The target was a C-type lysozyme inhibitor domain-containing protein from Vibrio nereis: MNSKWLTVGALASFVVGCAQSQHKTEYLTYHCEAEKSFEVAYFPEKESAILRVSGQPYPLIQVPSGSGARYILDDKTTAENAITLYTKGNEARLELEQSVYKNCKTD

The starting binder was a nanobody, numbered sequentially along its chain: QVQLQESGGGLVQAGGSLRLSCAVSGITVSDALMYWYRQAPGKQRELVAIILSSGNTFYADSAKGRFTISRDNTKNTVYLQMDNLKPEDTAVYYCNAALRTDSYWGQGTQVTVSS

A model of the two together, with the target as the first chain:
Amino acid sequence: MNSKWLTVGALASFVVGCAQSQHKTEYLTYHCEAEKSFEVAYFPEKESAILRVSGQPYPLIQVPSGSGARYILDDKTTAENAITLYTKGNEARLELEQSVYKNCKTD
Amino acid sequence: QVQLQESGGGLVQAGGSLRLSCAVSGITVSDALMYWYRQAPGKQRELVAIILSSGNTFYADSAKGRFTISRDNTKNTVYLQMDNLKPEDTAVYYCNAALRTDSYWGQGTQVTVSS
């Protein structure tokens, strides 16, 4: 019985060095009431995020908030596409126009 | 009732330029978020550019510095000016509008960039 293939997987378990592989944007999935969901990628150094709802990306900027974090669509002229994302811990609430995604949680 | 019609695609040599147009009816482009996407053969559709209702713009990294999204509200039309085209820009380009919770798509226009 030759176990070399088993040990090859285990012996390569530690790769030391800079992560020079591609860096993909990490999206967190939020699951909400009524089987609704959305995804968010956060960019803390830029005080921004990208929201995806049904695959559609929305660039958001972080604005001051008294509790948790608040992100809005950078739209100066109309409320018709108003988007506000509130987050606190692993919880979120999304206001997308007249729709509200309630009790949203990520892992 | 909402229709998006792309035009302006075609064959162009590397280093060349094209301007795509997206003529919109049924909604007002200044009320919507307008997107350009592209899809190369065998690849997933990817975002190219966004123009917000405010007029603010956002570009994917692949488009920055070469592509410009703009809007003419009197013609209800969105444009994508593509300069310094490369073979990897070869794709079908799609116009997309997001308004409220609705999303509307055009049928696409082919851009082919030869080396």

The site combined target strands bearing Q56, P57, Y58 and P59 with loops bearing L73, D74, E80 and N81. Initially, binder L33 rested against target Y58, L73 and N81, while binder Y35, L47, I50 and F58 covered the prolines. All structures and outcomes below came from prediction, and none was measured. Each mutant was compared with the template, the best design at that point.

The first mutant combined N to S at position 56 with A to D at position 98, and the modelled interface improved. In CDR3, A98 had only grazed the target, whereas D98 accepted hydrogen bonds from target Q56 and Y58. Position 56, in CDR2, remained peripheral. The aspartate was the likelier contributor, although the pose also shifted. Both mutations entered the template.

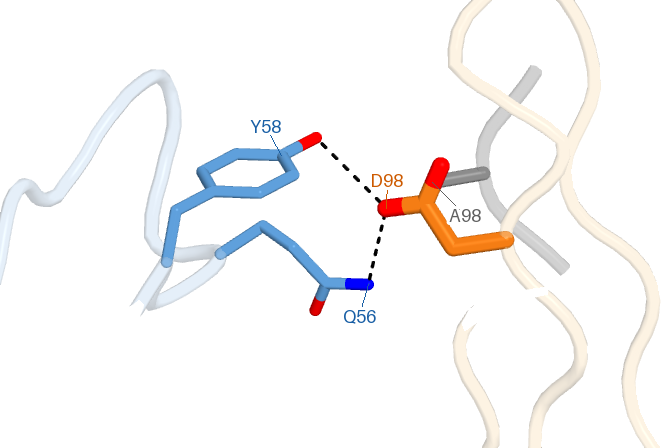
A to D at position 98 beside target Q56 and Y58, with the old side chain gray, the new one orange and target residues blue. Here and below, any dashes link polar atoms that lie close in one sampled model; the text goes by what most predictions agree on, which may be fewer bonds.

With S to E at position 53 and D to S at position 98, the modelled interface deteriorated sharply, and no reliable pose emerged. S53, in CDR2, had hydrogen-bonded to target D75, which might repel a glutamate. Shortening D98 also put its new bonds at risk.

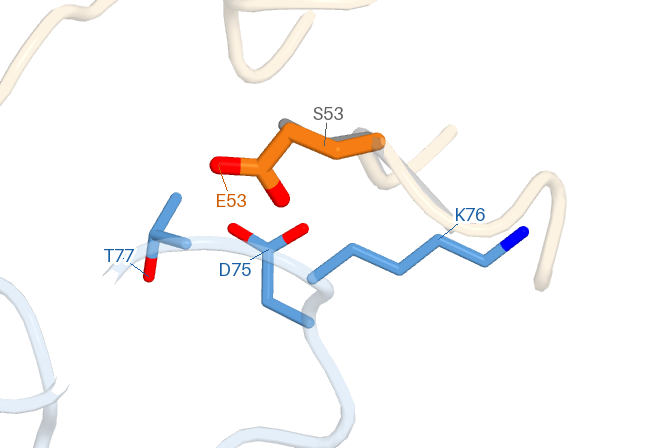
S to E at position 53, overlaid on the template near target D75 and K76.

S to H at position 54 with T to S at position 101 also caused a large deterioration, leaving the placement uncertain. Binder S54 had bonded to the backbone of target D74 and lain against K76, where a ring may not fit. T101, in CDR3, had scarcely reached target E97.

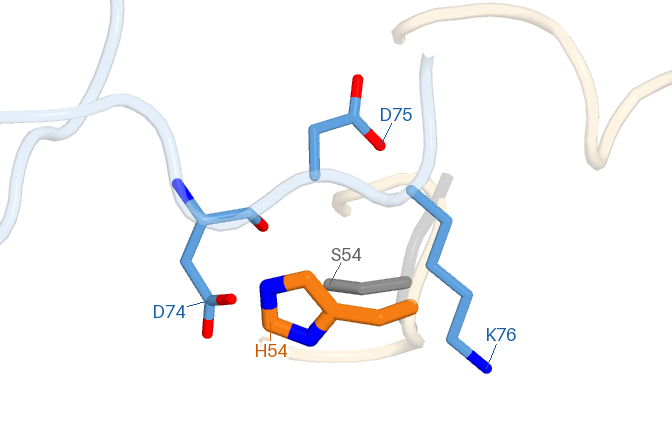
S to H at position 54, overlaid on the template near target D74 and K76.

The next mutant carried L to F at position 33, S to D at position 56 and R to Q at position 100. The modelled interface deteriorated severely, with no credible pose. Phenylalanine could have crowded target Y58 and L73, aspartate brought like charge toward target D74, and glutamine could not reproduce R100's salt bridge to target D75. These effects were inseparable.

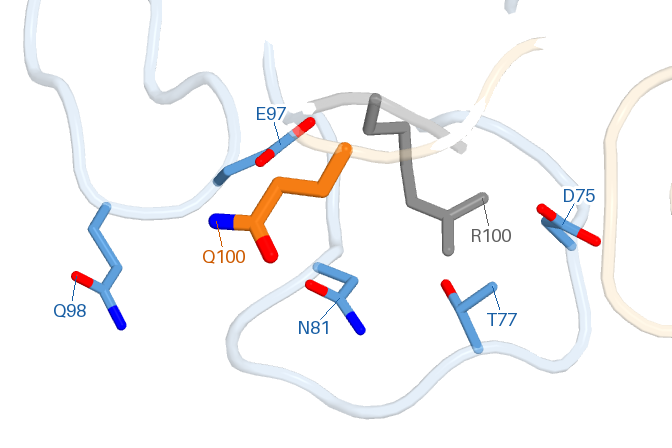
R to Q at position 100, overlaid on the template near target D75, N81 and E97.

Pairing S to T at position 54 with L to I at position 99 produced a steep deterioration and no dependable pose. Both substitutions added branching beside the backbone, which might disturb the loops, but the contacts offered little explanation: L99 had merely brushed target E97, and threonine retained a hydroxyl.

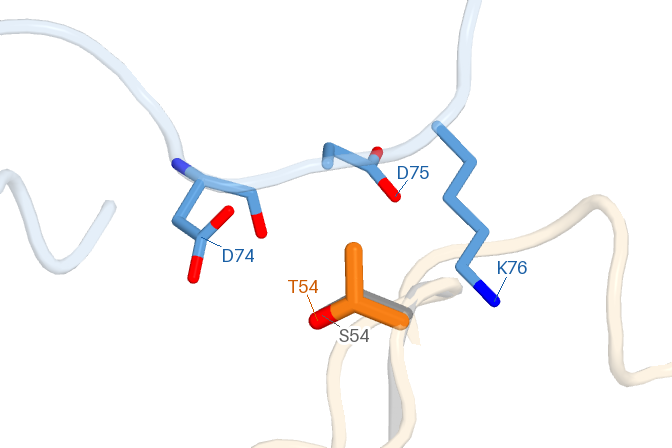
S to T at position 54, overlaid on the template near target D74 and K76.

After S to Y at position 54 and R to H at position 100, the modelled interface deteriorated greatly and the binder could not be placed reliably. Tyrosine added bulk beside target D74, while a largely neutral histidine replaced the charged partner of target D75.

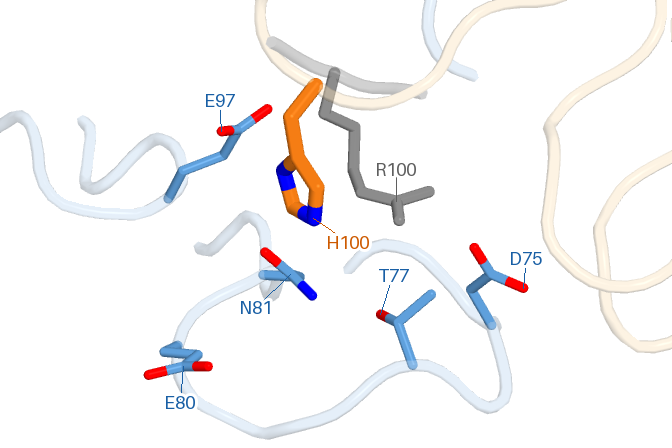
R to H at position 100, overlaid on the template near target D75, N81 and E97.

F to I at position 58 with R to Y at position 100 likewise brought a large deterioration, without a convincing pose. The mutant gave up both the CDR2 ring covering target I50 and P59 and the charge facing target D75, and either could have mattered.

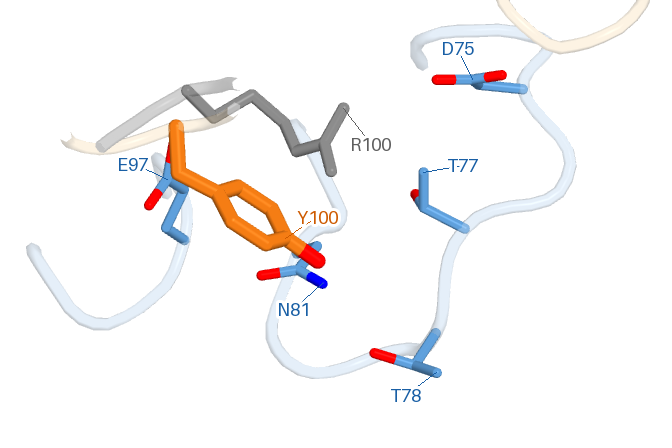
R to Y at position 100, overlaid on the template near target D75, N81 and E97.

With T to F at position 101 and S to Q at position 103, the modelled interface improved. F101 reached target Y58, I83 and L96, a hydrophobic patch well suited to an aromatic ring. Q103 lay against target Q56, where serine had made no lasting contact. This added packing apparently outweighed the loss of binder R100's bridge to target D75, and both mutations were retained.

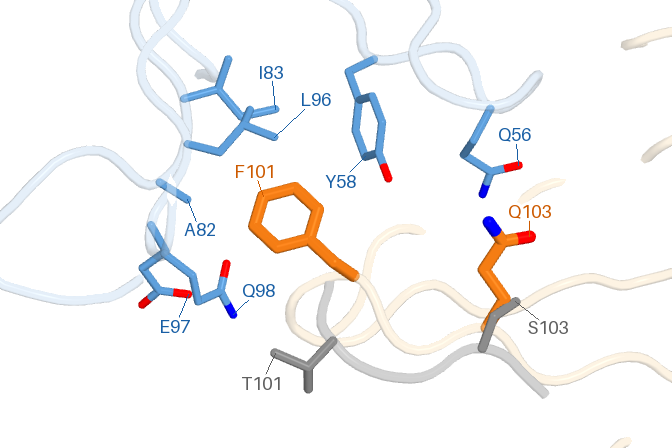
T to F at position 101 and S to Q at position 103, with target Q56, Y58, I83 and L96.

Combining D to T at position 31, S to R at position 56 and L to R at position 99 improved the modelled interface. The previously marginal position 56 now donated hydrogen bonds to the backbone of target P59 and L73. R99 formed a salt bridge with target E80, against which T31, in CDR1, also settled. Removing an acid and adding long basic side chains plausibly suited these acidic loops, and all three mutations joined the template.

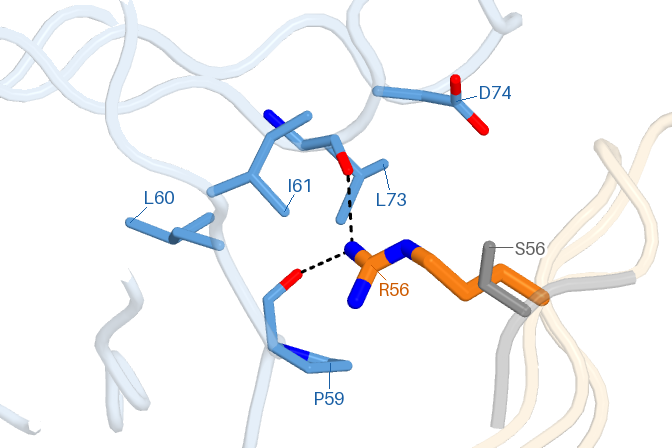
S to R at position 56, with target P59, L73 and D74.

D to A at position 98, R to L at position 99 and F to S at position 101 together made the modelled interface deteriorate markedly. A pose persisted, but only glancing contacts replaced D98's hydrogen bonds, R99's bridge to target E80 and F101's hydrophobic packing.

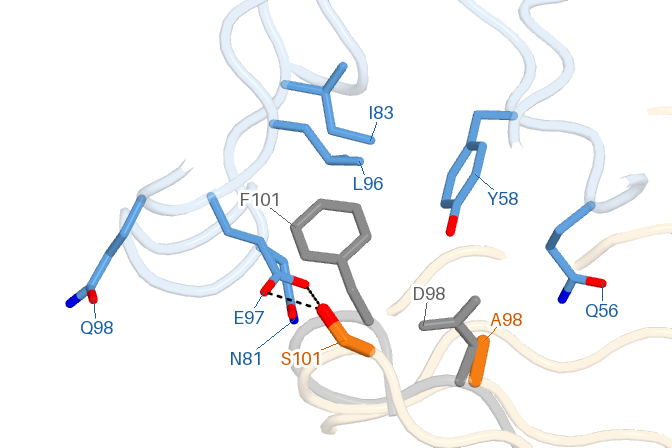
F to S at position 101 and D to A at position 98, with target Q56, Y58, I83 and L96.

A severe deterioration, with no trustworthy pose, followed Y to V at position 35, R to Y at position 99 and F to L at position 101. Binder Y35 had lain across target Q56 and P57 and bonded to the latter's backbone, which valine's side chain could not do. The charge facing target E80 and the ring against target Y58 were removed as well.

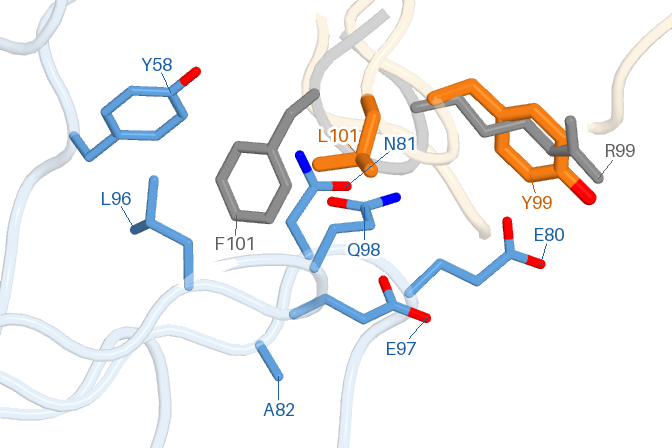
F to L at position 101 and R to Y at position 99, overlaid on the template near target Y58, E80 and L96.

Y to F at position 35 with R to V at position 100 caused a large deterioration and left the pose unresolved. Phenylalanine kept the ring but lacked the hydroxyl that bonded to target P57. Valine could not replace R100's salt bridge, which in this template was to target E97.

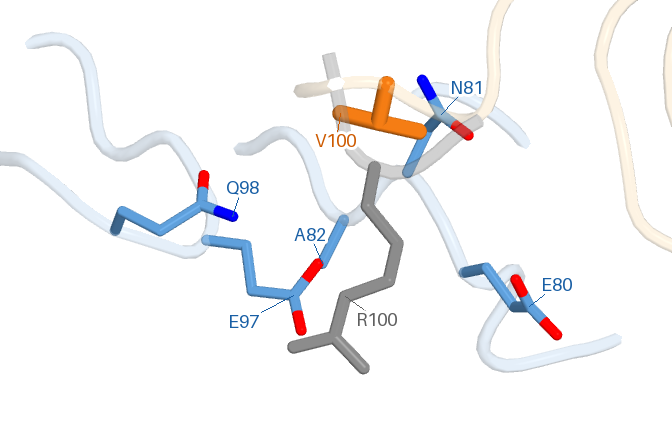
R to V at position 100, overlaid on the template near target E80, N81 and E97.

D to S at position 98 with D to R at position 102 left the modelled interface essentially unchanged, and the template stood. S98 kept the hydrogen bond to target Y58, though not those to Q56 and N81, while position 102 stayed disengaged. Other contacts rearranged, with binder S53 bonding to target D75. This tolerance of S98 cast suspicion on E53 in the second mutant, although the templates differed.

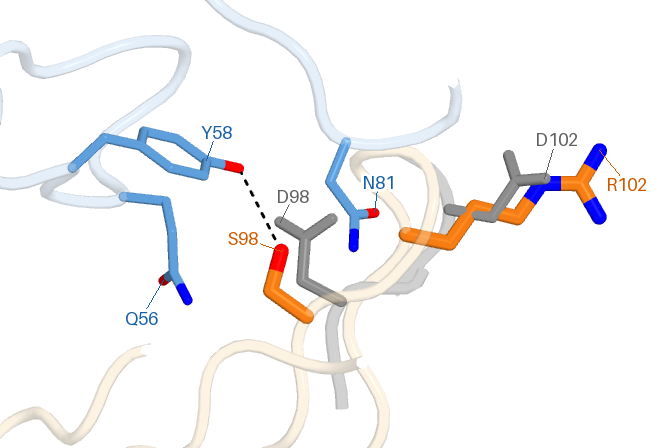
D to S at position 98, with target Q56, Y58 and N81.

With R to K at position 56 and D to E at position 98, the modelled interface deteriorated sharply, and no reliable pose remained. Both charges were conserved, which pointed to geometry. Lysine might not span the backbone of target P59 and L73, and glutamate might overreach target Q56 and Y58.

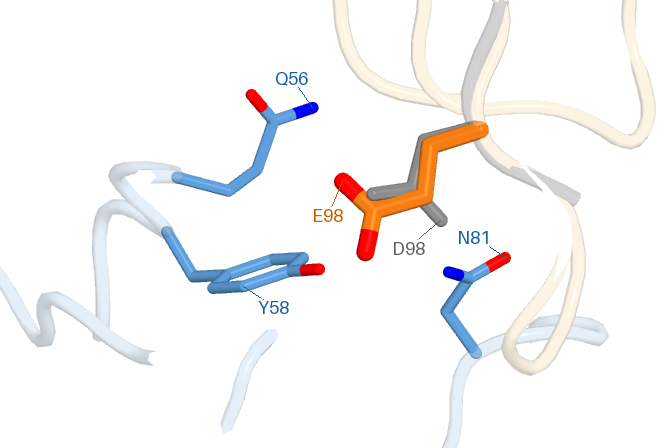
D to E at position 98, overlaid on the template near target Q56, Y58 and N81.

T to D at position 31 with D to A at position 98 led to a large deterioration. A98 lost the hydrogen bonds to target Q56, Y58 and N81, and binder R56 released the target backbone. D31 bonded to target N81 through the main chain but returned an acid to the vicinity of E80. Since serine had been tolerated at position 98, some hydrogen bonding there probably mattered.

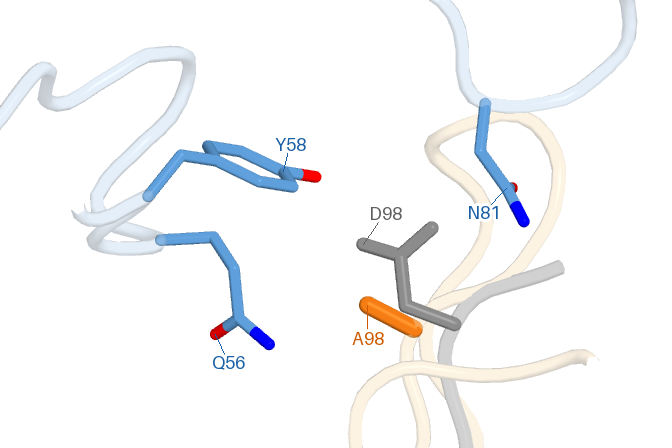
D to A at position 98, with target Q56, Y58 and N81.

R to H at position 100 with Q to H at position 103 left the modelled interface about level, and neither was adopted. H100 lay against target E80 and hydrogen-bonded to E97 in place of the salt bridge, while H103 added a hydrogen bond to target Q56. Arginine was thus replaceable here, unlike in the earlier histidine mutant, which had a different template and also carried Y54.

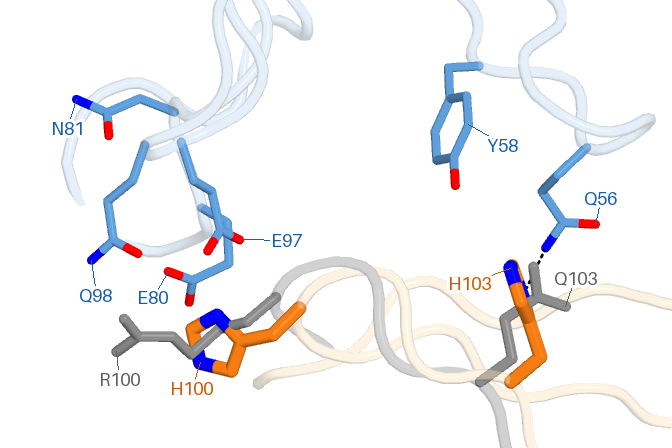
R to H at position 100 and Q to H at position 103, with target Q56, E80 and E97.

The best design overall was the ninth mutant, carrying T31, R56, D98, R99, F101 and Q103. Its modelled interface was confidently placed and greatly improved over the start: QVQLQESGGGLVQAGGSLRLSCAVSGITVSTALMYWYRQAPGKQRELVAIILSSGRTFYADSAKGRFTISRDNTKNTVYLQMDNLKPEDTAVYYCNADRRFDQYWGQGTQVTVSS

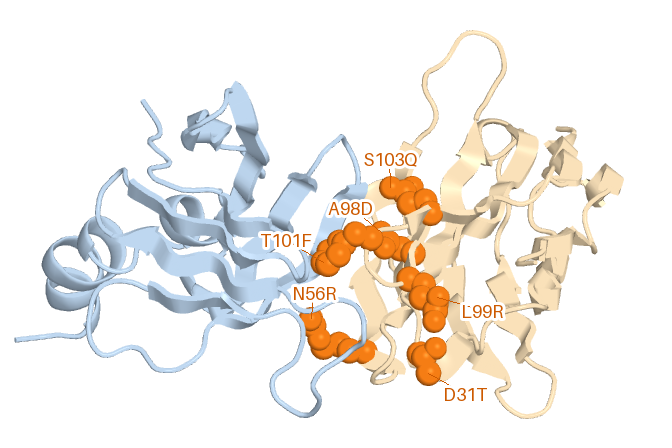
The final complex, with the target pale blue, the binder pale orange and side chains differing from the start as orange spheres.

Although no mutation was tested alone, the predictions favored a binder with a short hydrogen-bonding side chain at position 98 facing target Q56 and Y58, and an aromatic ring at position 101 over target Y58, I83 and L96. They favored arginine at position 56 to reach the target backbone, arginine at position 99 against target E80, and a neutral residue at position 31. Arginine or histidine at position 100 could engage target E97, and glutamine or histidine at position 103 suited target Q56. Binder L33, Y35, S54 and F58 were best preserved, since every mutant altering them deteriorated. The predictions argued against acids near target D74, D75 and E80, added bulk at position 54, alanine or glutamate at position 98, and a smaller side chain at position 101.